The target is a DUF504 domain-containing protein from Thermoprotei.

Target sequence: MTRKTILGILKEIRYSQVKNKYRIYIKDRMISQGVKVISGEEIAGITQLDQILLVDGTIIPVHRVLRIEADGKVLIDRSTSPGRR

Starting antibody Fv, numbered sequentially along each chain: VH: EVQLVESGGGLVQPGGSLRLSCAASGFTISFKSMTWVRQAPGKGLEWVSVIYIGGGTYYADSVKGRFTISRHNSKNTLFLQMNSLRAEDTAVYYCARGSAPFILDVWGQGTTVTVSS VL: DIQMTQSPSSLSASVGDRVTITCRASQSISTNLNWYQQKPGKAPKLLIFAANLLYTGAPSRFSGSGSGTDFTLTISSLQPEDFATYYCQQDGSTKSTTFGQGTKLEIK

Here is the predicted structure of the unmutated complex.
Amino acid sequence: MTRKTILGILKEIRYSQVKNKYRIYIKDRMISQGVKVISGEEIAGITQLDQILLVDGTIIPVHRVLRIEADGKVLIDRSTSPGRR
Amino acid sequence: EVQLVESGGGLVQPGGSLRLSCAASGFTISFKSMTWVRQAPGKGLEWVSVIYIGGGTYYADSVKGRFTISRHNSKNTLFLQMNSLRAEDTAVYYCARGSAPFILDVWGQGTTVTVSS
Amino acid sequence: DIQMTQSPSSLSASVGDRVTITCRASQSISTNLNWYQQKPGKAPKLLIFAANLLYTGAPSRFSGSGSGTDFTLTISSLQPEDFATYYCQQDGSTKSTTFGQGTKLEIK
Repeated sequence: MTRKTILGILKEIRYSQVKNKYRIYIKDRMISQGVKVISGEEIAGITQLDQILLVDGTIIPVHRVLRIEADGKVLIDRSTSPGRR
Repeated sequence: EVQLVESGGGLVQPGGSLRLSCAASGFTISFKSMTWVRQAPGKGLEWVSVIYIGGGTYYADSVKGRFTISRHNSKNTLFLQMNSLRAEDTAVYYCARGSAPFILDVWGQGTTVTVSS
Repeated sequence: DIQMTQSPSSLSASVGDRVTITCRASQSISTNLNWYQQKPGKAPKLLIFAANLLYTGAPSRFSGSGSGTDFTLTISSLQPEDFATYYCQQDGSTKSTTFGQGTKLEIK
């Protein structure tokens, strides 16, 4: 099985029955080195431009996602990957 | 400006009931998880209850069956219905906004509940 | 339930000191630990989330570390306004959360 992408995981969260078990760590564009965390329940959709649409109308580009966890287990983490692009 | 304001605290006898309110402004309450935390006089913080975006609720064992968390989305207000009150329920009650869902980034000023004969 | 134990329960330190407060979980919580500051008569304020991530607007002299069961909050150079009680909080469960009993920091 090929490794899942951040976009692929986000799309799976939308259809999950257990959205509240997901944590998504996002680089905060307004604060250098800042991070915000959202739950899977806050995701309303993914746009055609690979952006996360939140239930409050906020739009966050997928490339700002640093880490996704499910039930405390890390699914993907770009914040510590020395070889990531 | 994001703000939470609690109200409805007061003096009540053991066995009585009280309903706390938490009015939110600057954000839509149904787009976040919401939590009640209490603090007895001179004591630490104790989690009471949470309501998730999807409406699921959970309670601390000490209040389960006696307290009910709810929200009224058109009023942008969170509630805590407290029944069968006991002396150990005496505390300042805070409402808090959460992400994921227990990262509590916004807190109200608290409302005081005193349960005493 | 996951119990959280803070150490010390209180301490005194001077302005400019480096201060370290510890928090231990009764079982592993990965990095699902938050730190709050509470000044007398006020609501708590979030300082650190996810063990080591500084909350927006919190002073950069605050830092967190640890994973699993052992966590620390560090104030690199204590300021007069840092007089407060500090609480850790586990959030490794979706159904409940637990606070430590608090650490009261007094400034000499």

All structures and binding changes here are computed predictions, not lab measurements.

Round 1 tries VL L53W, and the variant is predicted to bind about as well as the starting design, which remains the template for further swaps. In CDR-L2, Leu53 rests against target Tyr25 and Val35. Tryptophan keeps only Val35, so the larger ring brings no evident benefit.

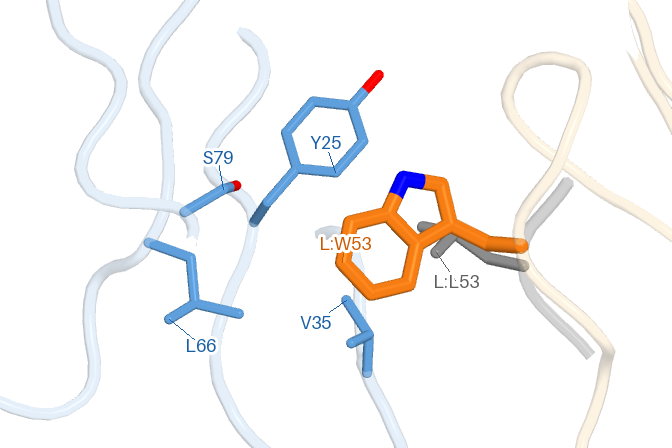
VL L53W near target Tyr25 and Val35, with the old side chain gray, the new one orange and target residues blue. In every panel, a dashed line is a polar contact in that particular model; a bond that most other predictions lack is treated as absent in the text.

Round 2 combines VH K32R + VH A100L, and predicted binding drops sharply. In the template, CDR-H1 Lys32 forms a salt bridge with target Glu42, while CDR-H3 Ala100 sits against target Arg23 and makes a backbone hydrogen bond to it. The variant cannot be placed reliably on the target. Arginine preserves the charge, so crowding by leucine is plausible, but either swap could be responsible.

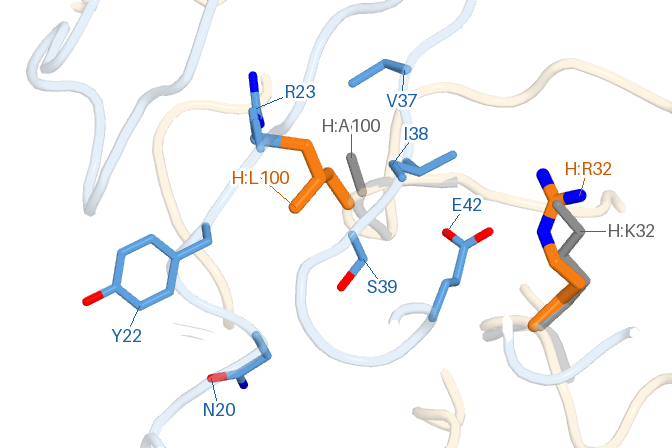
VH K32R + VH A100L, with target Arg23, Val37 and Glu42.

In round 3, VH K32R + VL N32E gives a weaker predicted binder than the template. At stake are the salt bridge to target Glu42 and a hydrogen bond from CDR-L1 Asn32 to target Arg23. Glutamate beside arginine sounds attractive, but no dependable binding geometry emerges to show such a pair. Neither swap is tested alone, so the cause stays open.

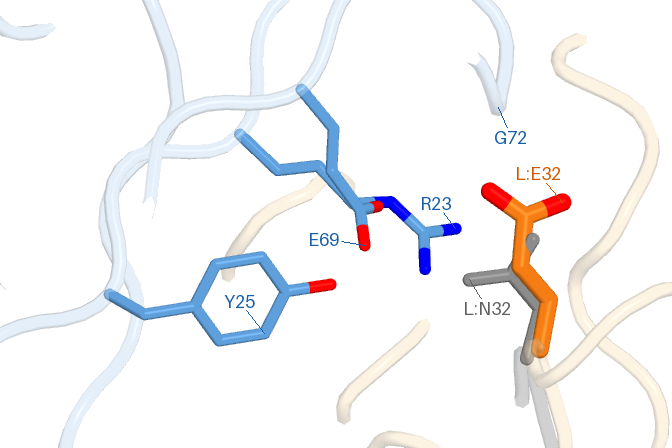
VL N32E, with target Arg23, Tyr25 and Glu69.

Round 4 makes VH G54Y, which improves predicted affinity and becomes the template. Gly54 in CDR-H2 only grazes target Glu41, whereas tyrosine lies against it. The gain probably comes from covering more surface: even a charged residue like glutamate has methylene groups for a ring to lean on.

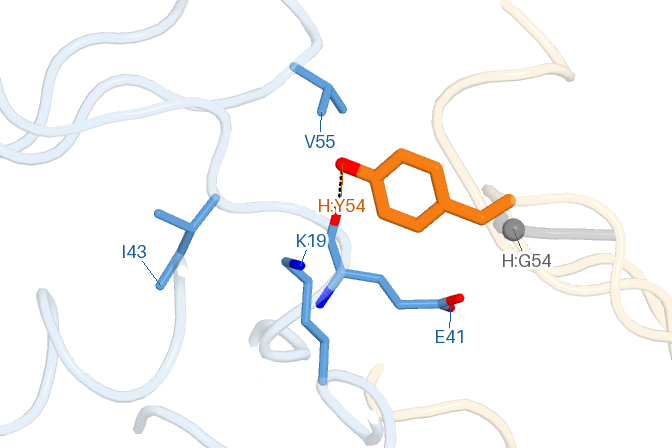
VH G54Y, with target Lys19, Glu41, Ile43 and Val55.

Round 5, VL D91S + VL G92L, is predicted to strongly disfavor complex formation and is dropped. In CDR-L3, Asp91 holds target Arg23 through a salt bridge and a backbone hydrogen bond, while Gly92 has no consistent contact. Serine removes the charge and leucine restricts the backbone. Either might matter in this setting, but the variant's placement is too uncertain to tell.

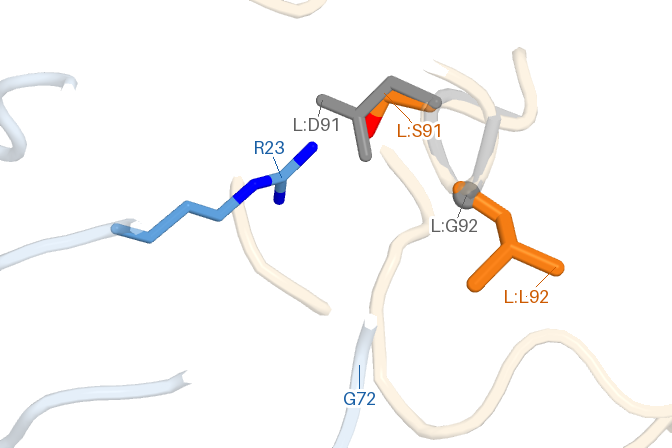
VL D91S + VL G92L laid onto the earlier design's pose, with target Arg23 and Gly72.

Round 6 pairs VL N32Q + VL D91S, and the prediction points to an affinity gain, so both join the template. VL Ser91 gives up the salt bridge to target Arg23 but keeps the backbone hydrogen bond. VL Gln32, one methylene longer than asparagine, still hydrogen-bonds to that arginine, now packs against it too, and reaches target Glu69 with another hydrogen bond. VH Lys32 also settles against target Glu42. The wider polar network may compensate for the lost charge pair.

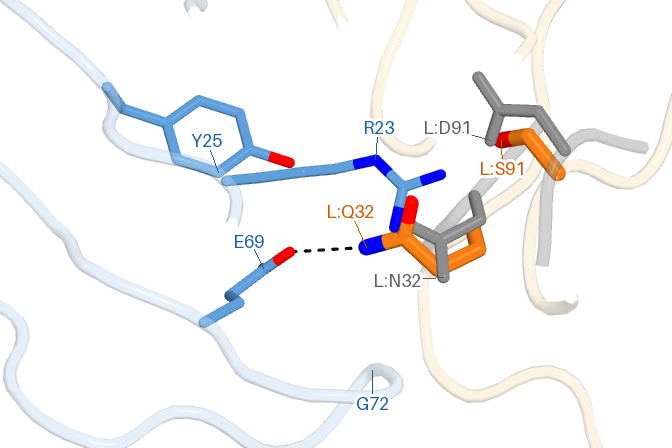
VL N32Q + VL D91S, with target Arg23, Tyr25 and Glu69.

For round 7's VH A100E + VL T94Q variant, the modelled interface is far worse. VH Ala100 had been nestled against target Arg23 and Val37, and CDR-L3 Thr94 against target Asn20 and Lys21. No trustworthy complex emerges. Burying a longer, charged side chain beside valine could be costly, although the glutamine may contribute too.

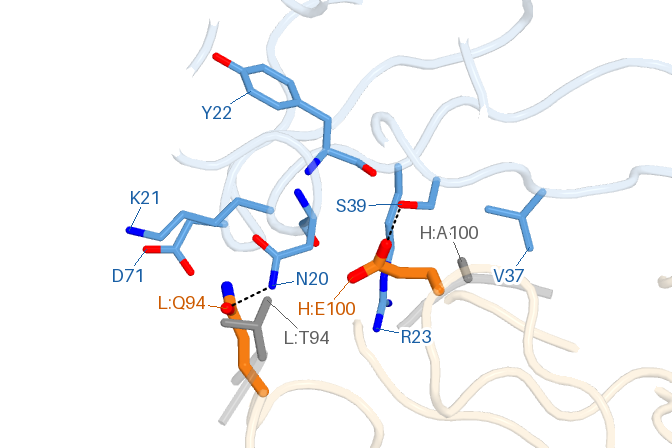
VH A100E + VL T94Q, with target Asn20, Lys21, Arg23 and Val37.

With VH Y52F in round 8, predicted binding goes down. CDR-H2 Tyr52 spans target Asn20 and Glu41, but phenylalanine keeps only Asn20. Packing is also lost between VH Tyr54 and target Glu41, and between VL Thr94 and target Asn20. New hydrogen bonds, from VH Ser99 to the target Val37 backbone and from VL Gln32 to target Tyr25, do not make up for it. The hydroxyl seems to help seat this region.

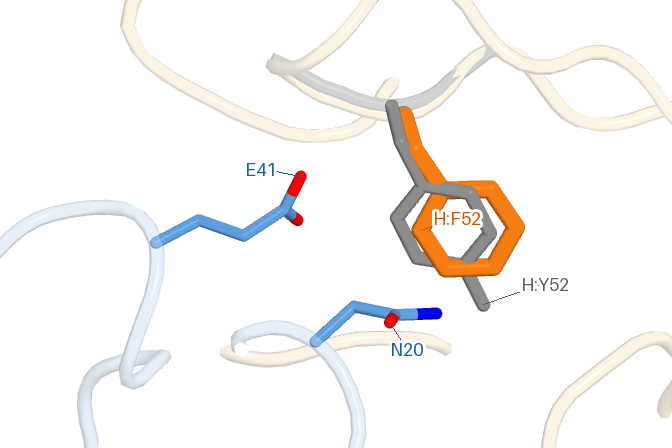
VH Y52F, with target Asn20 and Glu41.

In round 9, VH I29V + VL G92L yields a stronger predicted binder and becomes the template. VH position 29, in CDR-H1, has no persistent target contact before or after. VL Leu92 only brushes target Arg23, Asp71 and Gly72, while VL Gln32 gains a hydrogen bond to target Tyr25. The effect may be indirect, through loop shape, and cannot be assigned to one swap. Both swaps from round 5 are now in the template, which shows how much the surrounding sequence matters.

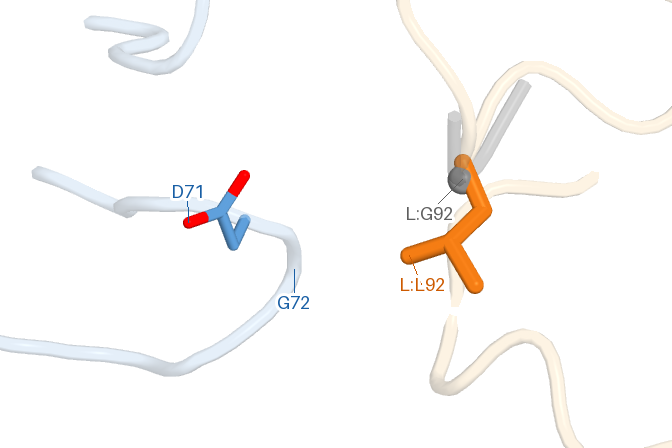
VL G92L, with target Asp71 and Gly72.

Round 10 makes VL A50P, which greatly weakens predicted affinity. CDR-L2 Ala50 sits snugly against target Tyr25, and proline hardly reaches it. Packing also disappears from VH Tyr54, VH Ala100 and VL Gln32 to target Glu41, Ile38 and Arg23, respectively, despite some new contacts elsewhere. Proline's constrained backbone may distort the loop and shift the whole fit.

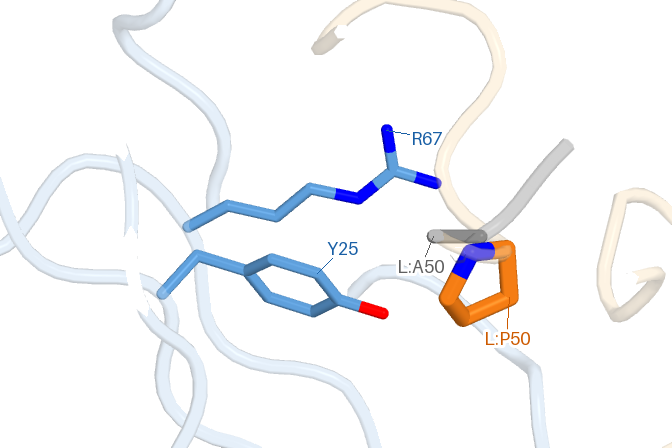
VL A50P, with target Tyr25 and Arg67.

Round 11, VH F31I + VH I53L, is expected to leave complex formation about the same, so the template stands. CDR-H1 Ile31 covers target Val55 and Asp56 as phenylalanine did. CDR-H2 Leu53 retains the packing against target Glu41 and Glu42 and the backbone hydrogen bond to Glu41. Both sites appear to accept another hydrophobic shape.

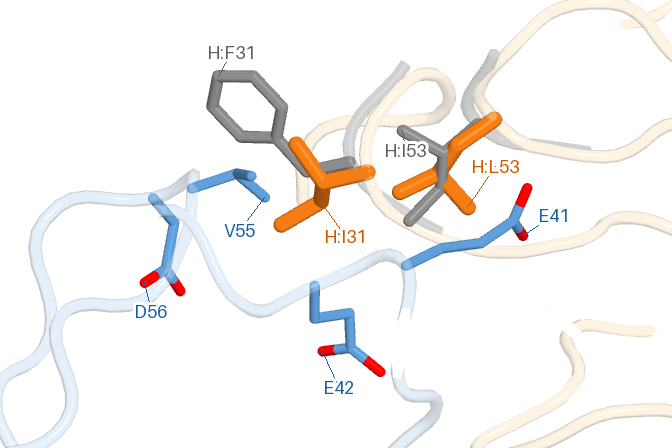
VH F31I + VH I53L, with target Glu41, Glu42, Val55 and Asp56.

Round 12 brings VH I53Y + VL Q32Y, and the prediction flags a large affinity loss. VH Tyr53 holds on to target Glu41 but trades Glu42 for Val55. VL Tyr32 lies against target Arg23, Glu69 and Gly72 and still hydrogen-bonds to Glu69, but the bonds to Arg23 and Tyr25 are gone. VH Ala100 and Pro101 also lose target Ile38 and Ser39, respectively. One or both rings may be displacing CDR-H3.

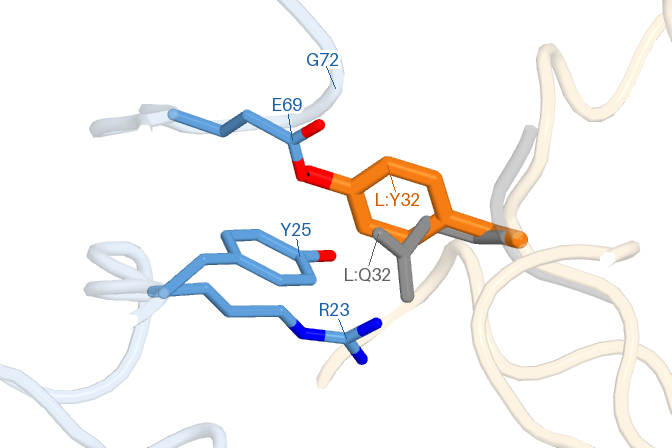
VL Q32Y, with target Arg23, Tyr25, Glu69 and Gly72.

Round 13's VH Y52S variant is predicted to bind less well. Serine loses target Asn20 and only skims Glu41, and VH Ile53 and Tyr54 both lose their backbone hydrogen bonds to that glutamate. Hydrogen bonds gained by VH Ser99 and VL Thr94 are not enough to offset this. The tyrosine probably supports its loop neighbors as well as making its own contacts.

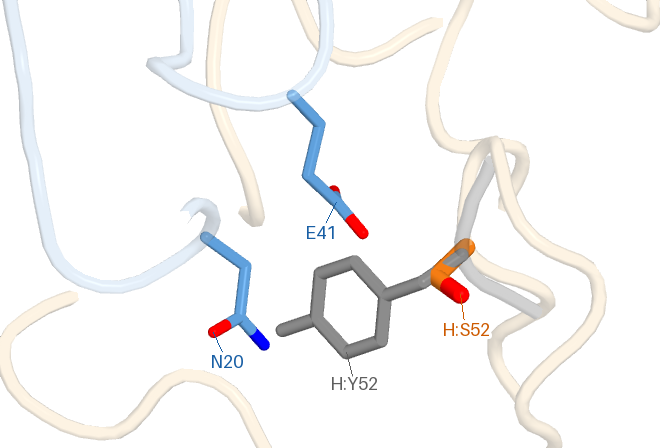
VH Y52S, with target Asn20 and Glu41.

With VL N52S + VL T94N in round 14, predicted binding stays roughly put, and the template is unchanged. VL position 52, in CDR-L2, makes no lasting contact either way. VL Asn94 gains a hydrogen bond to target Asn20 but lets go of Lys21, while VH Pro101 loses its contact with target Asn20. It looks like an even trade.

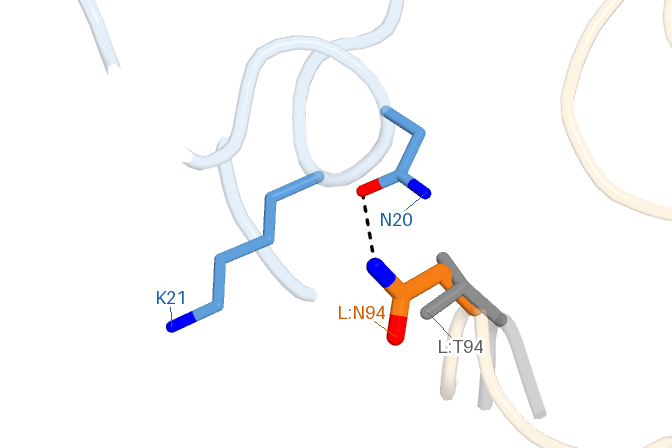
VL T94N, with target Asn20 and Lys21.

In round 15, VH F31D + VL T94E gives a much weaker predicted binder, with no well-defined position on the target. VH Phe31 had covered target Val55 and Asp56, so aspartate would remove hydrophobic surface and bring like charges together. VL Glu94 could in principle pair with target Lys21, which threonine contacted, but its own effect cannot be separated out.

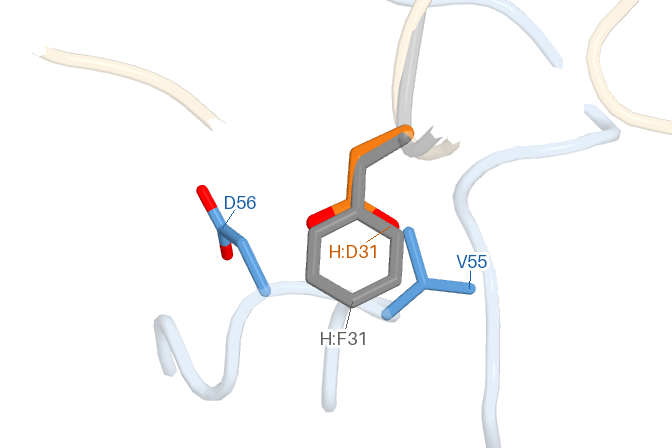
VH F31D laid onto the earlier design's pose, with target Val55 and Asp56.

Round 16 repeats VH Y52F on the template from round 9, and it greatly weakens predicted affinity. This time phenylalanine keeps target Glu41 and loses Asn20. VH Pro101 also comes away from target Arg23, and VL Thr94 from target Asn20. In both backgrounds the ring without its hydroxyl holds only one of tyrosine's partners, though no specific hydrogen bond accounts for this.

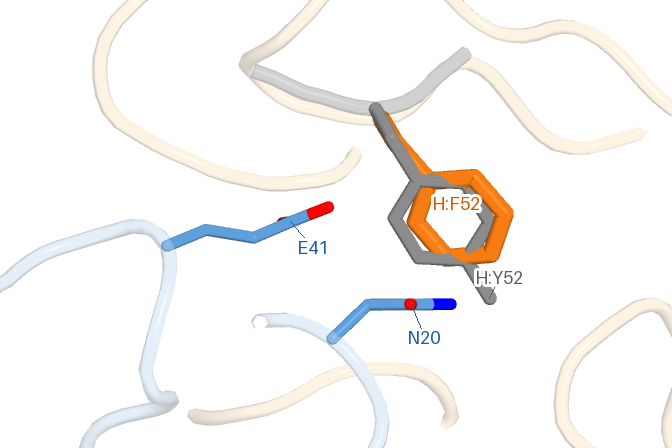
VH Y52F beside target Asn20 and Glu41.

Round 17, VH Y52D + VL T94V, is computed to strongly disfavor the complex. VH Asp52 makes no stable contact, the backbone bonds from VH Ile53 and Tyr54 to target Glu41 vanish, and Ile53 leaves target Glu42. VL Val94 keeps target Asn20 but not Lys21. Losing the ring and placing an acid near two glutamates is a plausible cause, though the valine may share the blame.

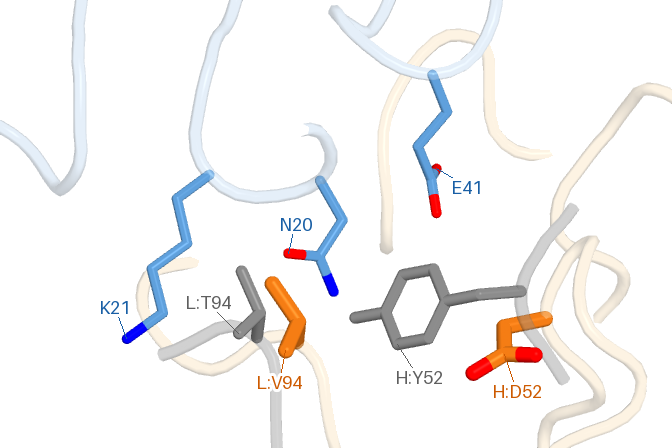
VH Y52D + VL T94V, with target Asn20, Lys21 and Glu41.

Round 18 tries VH A100I, and the prediction signals a large affinity loss. Isoleucine keeps alanine's contacts with target Arg23, Val37 and Ile38 and adds Ser39. However, VH Lys32 stops packing against target Glu42, and VH Ile53 and Tyr54 lose their backbone bonds to target Glu41, although Tyr54 gains a bond to that residue's backbone. Extra bulk here seems to buy local contact at the expense of neighboring loops.

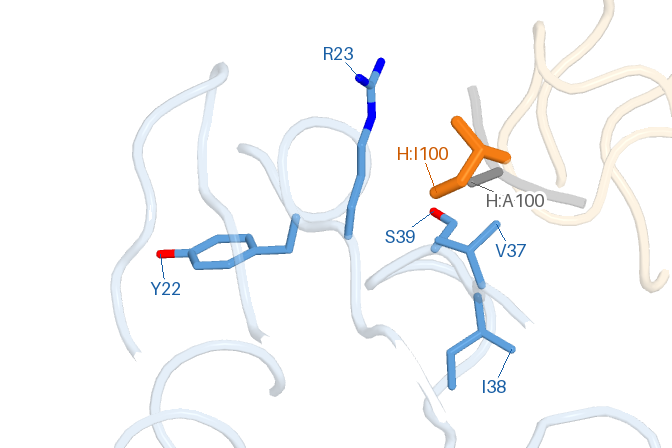
VH A100I, with target Arg23, Val37, Ile38 and Ser39.

The best design is the round 9 template, carrying VH I29V + VH G54Y + VL N32Q + VL D91S + VL G92L. It is predicted to bind far better than the starting design, with a confidently modelled interface.

Its sequence: VH: EVQLVESGGGLVQPGGSLRLSCAASGFTVSFKSMTWVRQAPGKGLEWVSVIYIYGGTYYADSVKGRFTISRHNSKNTLFLQMNSLRAEDTAVYYCARGSAPFILDVWGQGTTVTVSS VL: DIQMTQSPSSLSASVGDRVTITCRASQSISTQLNWYQQKPGKAPKLLIFAANLLYTGAPSRFSGSGSGTDFTLTISSLQPEDFATYYCQQSLSTKSTTFGQGTKLEIK

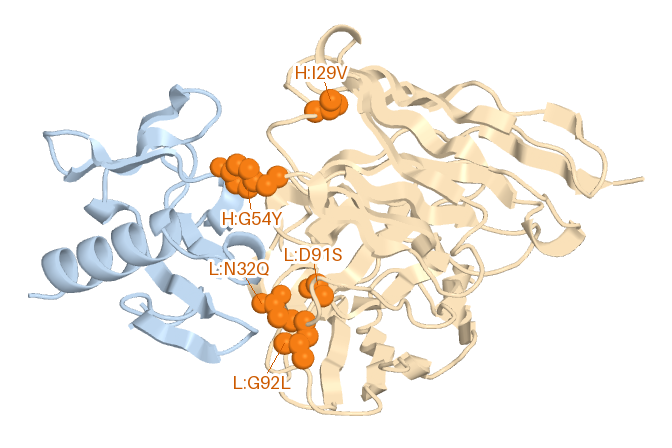
The whole final complex, with the target pale blue, the binder pale orange and side chains that differ from the start as orange spheres.

The predictions favor a binder that holds both the target's acidic Glu41 and Glu42 pair and its strand surface around Arg23, Tyr25 and Val37. On the acidic side, that means tyrosine at VH 52 and 54, an aliphatic residue at VH 53, and the VH Lys32 salt bridge, with the CDR-H2 backbone hydrogen bonds intact. Nearby, a hydrophobic residue at VH 31 covers target Val55 and Asp56.

On the strands, they favor a small alanine at VH 100 beside VH Pro101, and glutamine at VL 32 to link target Arg23, Tyr25 and Glu69. With that glutamine present, serine serves at VL 91 without a salt bridge. VL Phe49, Ala50 and Leu53, together with VH Ile103, supply hydrophobic cover for target Tyr25, Val35 and Val37. Threonine or asparagine at VL 94 suits the edge near target Asn20.

The predictions argue against replacing VH Tyr52, enlarging VH Ala100 or putting proline at VL 50. Arginine at VH 32, acids at VH 31, VL 32 or VL 94, and tyrosine at VH 53 or VL 32 also look risky, though that evidence comes only from paired swaps.